The starting design, a 64-residue minibinder, laid its β-sheet against a bacterial NADP-dependent oxidoreductase domain-containing protein. The poses and binding effects described here, however plausible, were all computed and never measured.

Target: MDERQCPPSLEDSLKRLNTERIDIVYVHDPDVETYGKEQAINEAFPTLIELKEQKVIKAIGCGMNEWQMPLDFIQRFDLDIILLAGRYTLLDHSGLSQFLPECVNRNVKIAVGGPYNSGILARDLSKPVTFDYEPAPDDLVAQARELTKICLEHHVDLKAVALQFVLAHPAIATAIPGAQSIAELEENIKMVQQDIPATLWTSMREAGLIPQNAPTPS

Starting binder: GIVIVQRLSDGTRILSYIRDNGSIIQLIKDKHGNSVMRKIDADTGRAKDFNVHVVFPDDPEALR

Predicted structure:
């Protein structure tokens, strides 16, 4: 074997040739271009649908930090997955009435990024915090403090509640809390596994902090 | 159509789908994870790029 004539990158390509080449393609941030939505509807999604029909790709998605444009897309196209940045959390339930039920009805799965709301649900609130890359509004900080109070009374971590709340919705396939280190990754796993008493969720509803109809673990 | 998968020495991964009419759709991902879908016109050879994120089977996000 002459290893000098077959560099590792070429070897990897030869070992990976098969009939199923791409798992997922996401149309990324069509909302940031003036005509990005039009290009997605008229060109990108139709092209990806052709690729899926031809079995070049397995799944089609889109990713952005709003739910309104993805709602329009899933009504037009048979999409498989939505990557939703920060729009279903303990502090933002705006997608609960229409978008999430529509995803369930159409068998569209959601991967939620940023379940900790830019860290407001994961940090010490005695320090300045942000929301959507801006200083957090006073009313959101006050809501986060009330959530924290209830969590302390029930001896649970707010991170665990934030993460498990998101994962309880049937449209949500996964949550992506972000991790800058192995320690943070391990902490997120512990948060998913933490036992949360049913009385915590009752208290959250009674306090008006989550909607009565929001799915919860218990 | 014809599918060609290539891995360049700089770490770029490209899937090219060559349509029967000669036009090409490429799914391209560099070593940093930046992705694009490129459509190449069969007659002019001109390319138009679309902002996408591509998940190859060997990526951590791949379907199981």
């Amino acid at each position: 074997m002459d290893e000098r004539q077959c560099p590792p990158s070429l070897e990897d390509s030869l070992k990976r040739l098969n009939t199923e080449r791409i798992d997922i393609v996401y149309v990324h941030d069509p909302d940031v271009e003036t005509y990005g939505k039009e290009q997605a509807i008229n060109e990108a999604f139709p092209t990806l649908i052709e690729l899926k029909e031809q079995k070049v790709i397995k799944a089609i998605g889109c990713g952005m930090n709003e739910w309104q444009m993805p709602l329009d897309f899933i009504q037009r196209f048979d999409l498989d997955i939505i990557l939703l940045a920060g729009r279903y959390t303990l502090l933002d339930h705006s997608g609960l009435s229409q978008f999430l039920p529509e995803c369930v009805n159409r068998n569209v799965k959601i991967a939620v990024g940023g379940p900790y709301n830019s860290g407001i649900l994961a940090r010490d609130l005695s320090k300045p915090v942000t929301f959507d890359y801006e200083p957090a509004p006073d009313d959101l900080v006050a809501q986060a403090r009330e959530l924290t109070k209830i969590c302390l009374e029930h001896h649970v971590d707010l991170k665990a509640v934030a993460l498990q709340f998101v994962l309880a919705h049937p449209a949500i396939a996964t949550a992506i809390p972000g991790a800058q280190s192995i320690a943070e990754l391990e902490e997120n796993i512990k948060m998913v596994q933490q036992d949360i008493p049913a009385t915590l969720w009752t208290s959250m509803r009674e306090a008006g902090l989550i909607p009565q109809n929001a799915p919860t673990p218990s | 159509g014809i599918v060609i998968v290539q891995r360049l020495s700089d770490g770029t991964r490209i899937l090219s789908y060559i349509r029967d009419n000669g036009s090409i759709i490429q799914l391209i991902k560099d070593k940093h994870g930046n992705s694009v879908m490129r459509k190449i016109d069969a007659d002019t050879g001109r390319a138009k790029d679309f902002n996408v994120h591509v998940v190859f089977p060997d990526d951590p996000e791949a379907l199981r």

The binder's edge strand paired with the target's strand through backbone hydrogen bonds to Asp23, Ile24 and Tyr26. Its sheet covered the target helix bearing Thr47 and Leu51, and its tail lay near target Asp23. Each trial modified the best design so far, the template.

Trial 1 put lysine in place of binder Val52, which rested against target Val25. The variant was predicted to lose a great deal of affinity. No reliable pose emerged, probably because a long, charged side chain could not fit among the nonpolar groups beside the paired strands.

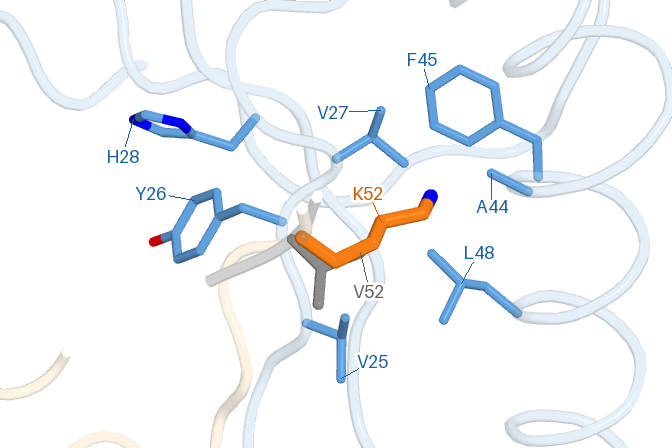
Lysine in place of Val52, overlaid on the earlier pose near target Val25 and Leu48, with the old side chain gray, the new one orange and target residues blue. The close-ups each come from a single predicted structure, whose polar contacts are dashed; the discussion ignores those that don't recur across predictions.

Trial 2 put tryptophan in place of binder Phe56, a loop residue lying against target Ile22. Computed binding came out stronger, and this became the template. Tryptophan kept the same partner, perhaps covering it more fully with its larger ring, although binder Asn51 lost a hydrogen bond to target His28.

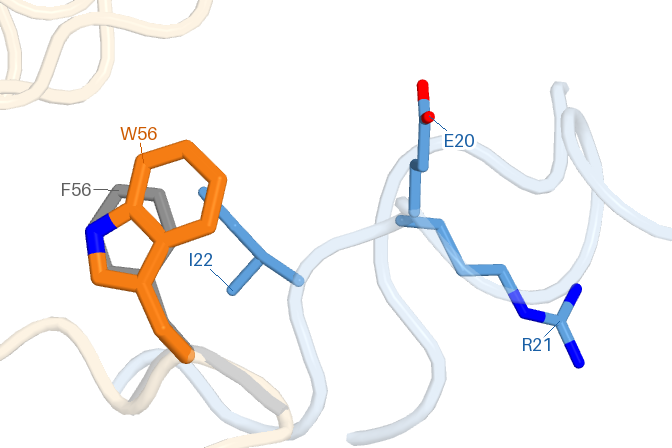
Tryptophan in place of Phe56, beside target Arg21 and Ile22.

Trial 3 combined leucine in place of binder Ile25, which touched target Thr47 and Leu51, with isoleucine in place of Ala62, which grazed target Asp23. The target was expected to find this a far looser partner. Leu25 kept both contacts and Ile62 made no lasting one. Binder Arg7 gained a salt bridge to target Glu20, but hydrogen bonds to target Thr47 and Asp23 disappeared. Either replacement could have unsettled the fit.

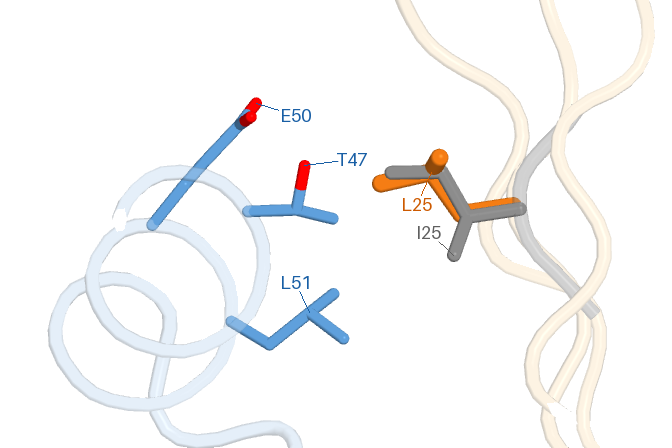
Leucine in place of Ile25, beside target Thr47 and Leu51.

Trial 4 put isoleucine in place of binder Leu15, which nestled against target Ile22 and Val56. The predicted verdict was destabilizing for binding. The partners were unchanged and so offered no explanation, though branching nearer the backbone may have suited this patch less well.

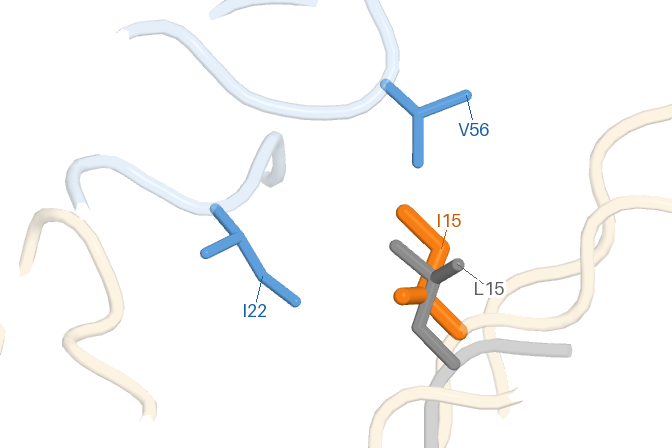
Isoleucine in place of Leu15, beside target Ile22 and Val56.

Trial 5 tried arginine in place of the same Leu15, against target Ile22 and Val56. In the model, this seemed to hurt binding. Arginine retained both contacts and added hydrogen bonds to the target backbone at Glu20 and Val56, while binder Leu63 left target Ile24. Together with the isoleucine result, this suggested that leucine's particular shape mattered more than extra polar bonds.

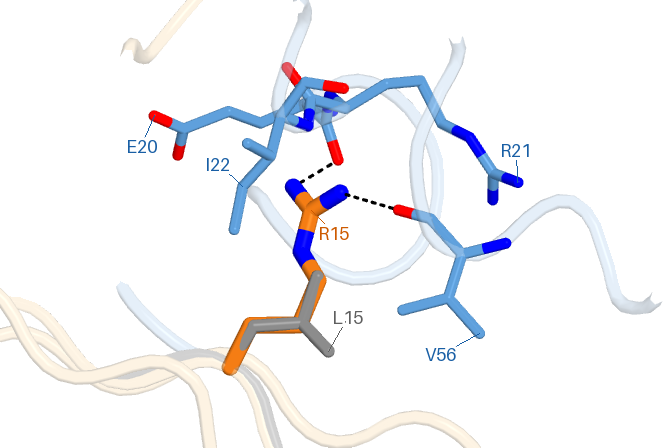
Arginine in place of Leu15 near target Glu20, Ile22 and Val56, with the old binder overlaid on the new pose.

Trial 6 put aspartate in place of binder Val52, the neighbor of target Val25. This was expected to make binding much weaker. The complex had no dependable arrangement. Since a short acid fared as poorly as a long base, the likely problem was the cost of burying either charge.

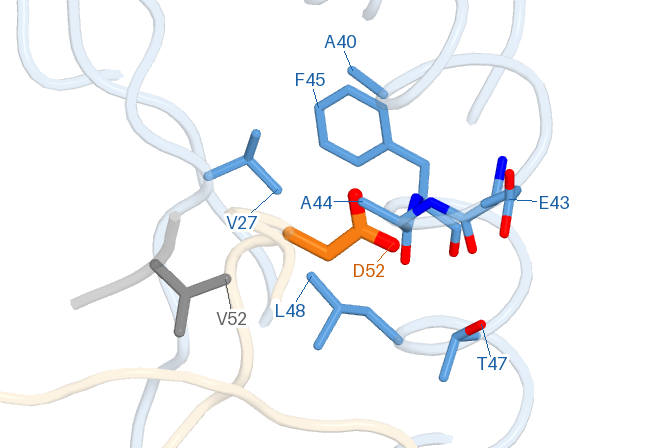
Aspartate in place of Val52, overlaid on the earlier pose near target Val27, Ala44 and Leu48.

Trial 7 paired methionine in place of binder Trp56, which lay on target Ile22, with arginine in place of Leu63, which touched target Ile24 and hydrogen-bonded to Asp23 through its backbone. The variant was predicted to lose much of its affinity. It could not be placed with confidence. Losing the aromatic ring or adding a charge beside Ile24 could each have been responsible.

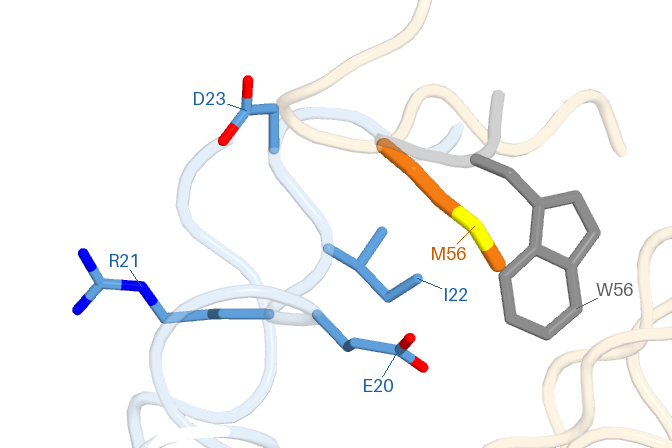
Methionine in place of Trp56, near target Arg21 and Ile22.

Trial 8 put threonine in place of both binder Val3 and Ile24, and serine in place of Ala62. Val3 had brushed target Val56, Ile24 had no persistent partner, and Ala62 had skimmed target Asp23. Modelled binding came out stronger, and all three were carried forward. Ser62 hydrogen-bonded to target Asp23, while the backbone of binder Leu63 stopped doing so. Thr3 lightly touched target Leu17, Asn18 and Val56, and Thr24 stayed clear. A hydroxyl suits a neighboring aspartate, but the gain belonged to the set.

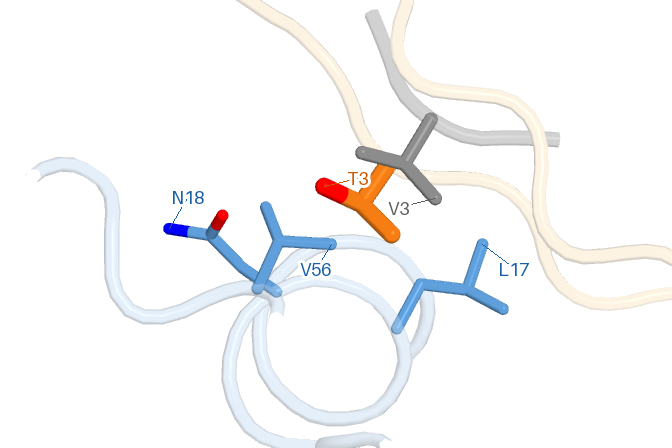
Threonine in place of Val3, near target Leu17, Asn18 and Val56.

Trial 9 put leucine in place of binder Arg19, which formed a salt bridge with target Glu50, and proline in place of Ser62, the hydrogen-bond partner of target Asp23. The target was predicted to find this a looser partner. Leu19 made no stable contact, Pro62 settled against target Tyr26, and binder Leu63 traded target Ile24 and Ile81 for Ile176. Both polar links were gone and the tail had shifted, any of which might have contributed.

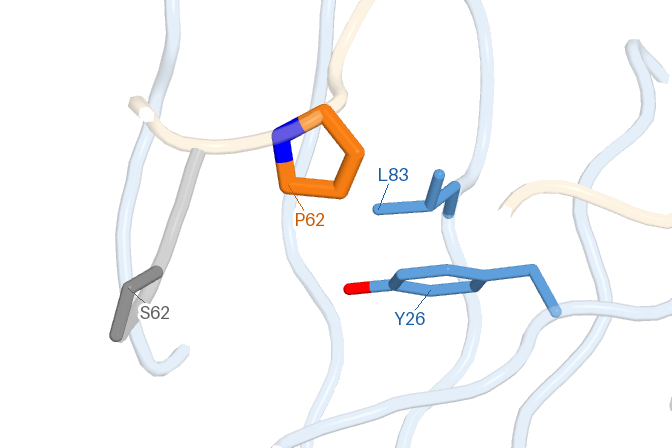
Proline in place of Ser62 near target Tyr26 and Leu83, with the old binder overlaid on the new pose.

Trial 10 combined histidine in place of binder Phe50, which covered target Gln39, Glu43 and Ala44, with glutamine in place of Arg64, which leaned on target Asp23. The computed verdict was roughly neutral, and the template stood. His50 touched only Glu43 but hydrogen-bonded to it, Gln64 came free, and binder Leu63 regained its backbone bond to target Asp23. Polar gains may have offset the lost packing.

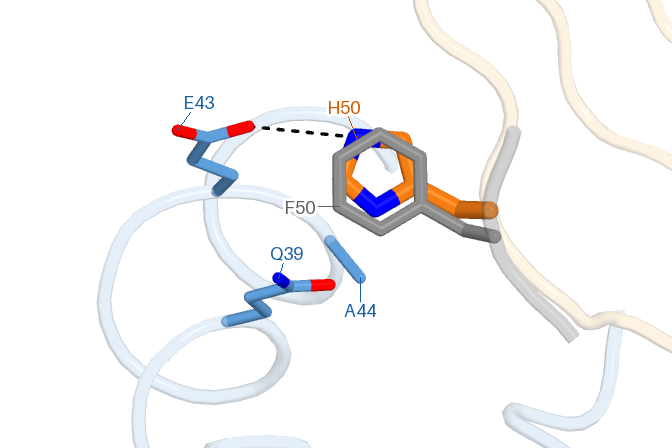
Histidine in place of Phe50, beside target Gln39, Glu43 and Ala44.

Trial 11 put valine in place of binder Thr3, isoleucine in place of Thr24 and asparagine in place of Gln26. Only Thr3 had reached the target, lightly, at Leu17, Asn18 and Val56. The combination seemed to hurt predicted binding. Val3 brushed only Val56 and the others remained out of contact, which explained little. Because Ser62 was still present, the threonines may have had value of their own, though Asn26 could equally have caused the decline.

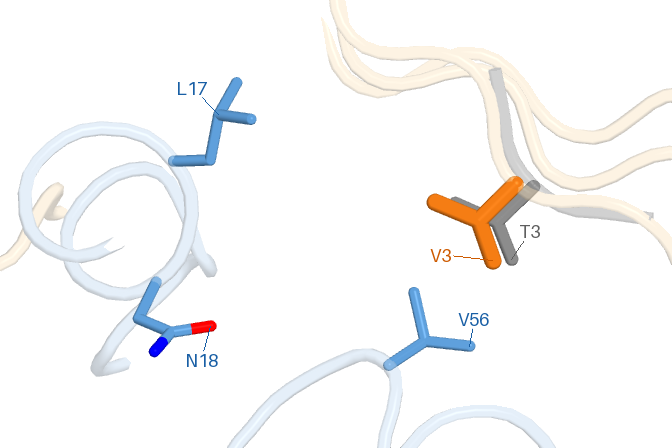
Valine in place of Thr3, near target Leu17, Asn18 and Val56.

Trial 12 put valine in place of binder Ile25, proline in place of Met37 and arginine in place of Lys48. All had faced the target helix: Ile25 at Thr47 and Leu51, Met37 at Ala44, Thr47 and Leu48, and Lys48 in a salt bridge with Glu43. These replacements were expected to weaken binding greatly. No credible pose remained. Proline, which removes a backbone hydrogen-bond donor from a strand, was the natural suspect, but it was never tested alone.

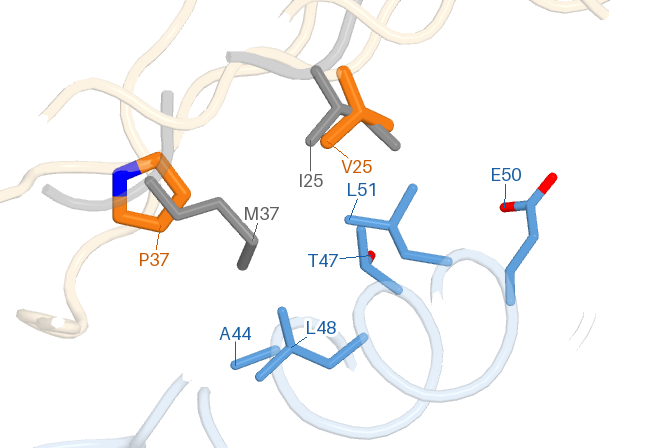
Valine in place of Ile25 and proline in place of Met37, near target Ala44, Thr47, Leu48 and Leu51.

Trial 13 revisited lysine in place of binder Val52, still against target Val25 in the newer template. The variant was predicted to suffer a large loss of affinity. Again there was no trustworthy pose, suggesting that the intervening replacements had not made room for a charge here.

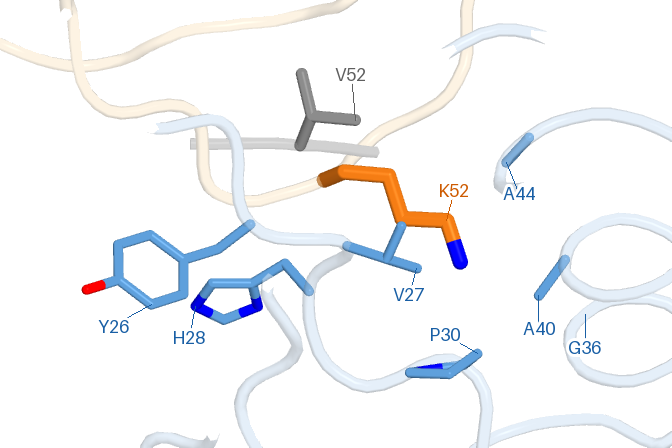
Lysine in place of Val52, overlaid on the earlier pose near target Val27, His28 and Ala44.

Trial 14 put arginine in place of binder Ile2, which had no regular target contact, and lysine in place of Arg13, which only skirted target Glu20. Computed binding came out stronger, and the pair entered the template. Neither new residue engaged the target consistently, although binder Val54 now reached target Val25. Any benefit was probably indirect, perhaps a small adjustment in how the sheet sat.

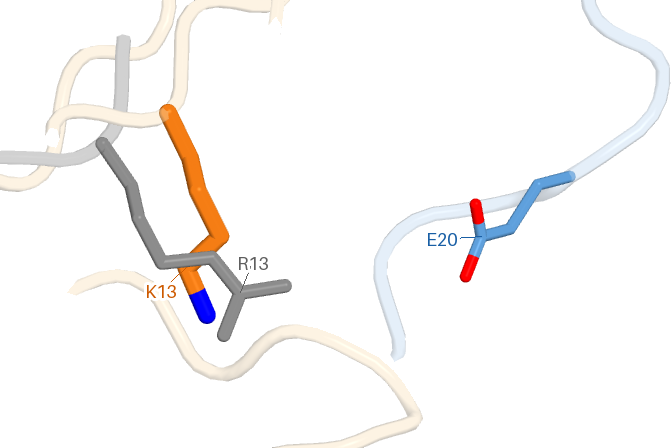
Lysine in place of Arg13, near target Glu20.

Trial 15 put glutamine in place of binder Leu8, glutamate in place of Lys48 and alanine in place of Leu63. These had respectively grazed target Leu10, formed a salt bridge with Glu43 and rested on Ile24. The target was expected to find this an essentially unchanged partner, so the template was kept. Gln8 brushed target Glu11 and Asp12, Glu48 sat near the like charge of Glu43, and Ala63 lost contact. The salt bridge and tail packing thus looked dispensable, unless other shifts compensated.

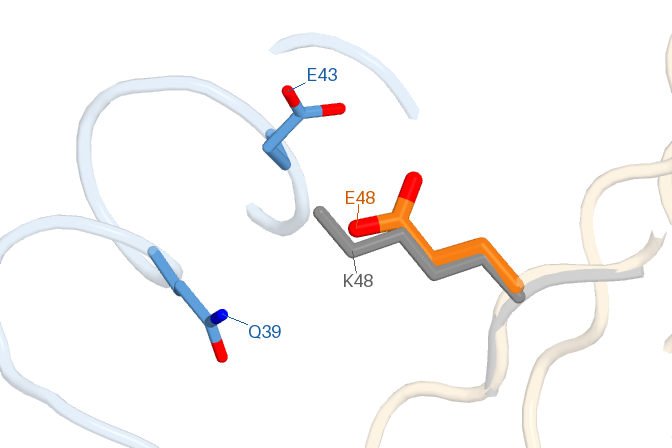
Glutamate in place of Lys48, near target Gln39 and Glu43.

The best design was therefore that of trial 14, carrying Arg2, Thr3, Lys13, Thr24, Trp56 and Ser62. It was predicted to bind far better than the start, with a confidently modelled interface.

Final binder: GRTIVQRLSDGTKILSYIRDNGSTIQLIKDKHGNSVMRKIDADTGRAKDFNVHVVWPDDPESLR

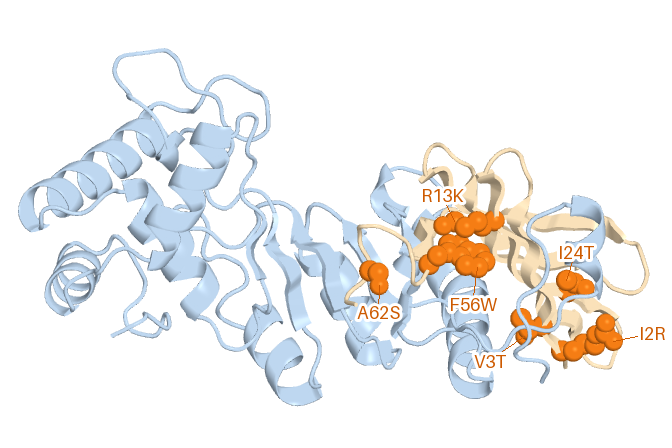
The final complex, with the target pale blue, the binder pale orange and side chains differing from the start as orange spheres.

For this target, the predictions favored an edge strand, binder residues 52 to 55, paired with target Asp23 to Tyr26 and backed by closely fitted nonpolar side chains. The clearest preferences were valine over a charged residue at binder position 52, leucine at 15 against target Ile22 and Val56, and tryptophan at 56 over Ile22. Binder Tyr17, Ile25, Leu27 and Met37 completed the cover over the target helix. At the rim, the best design paired Arg19 with target Glu50 and Ser62 with target Asp23, although neither was tested alone, while positions 48, 50 and 64 appeared more tolerant. The models argued against burying charge beside the paired strands, reshaping Leu15 and, less certainly, putting proline into the sheet.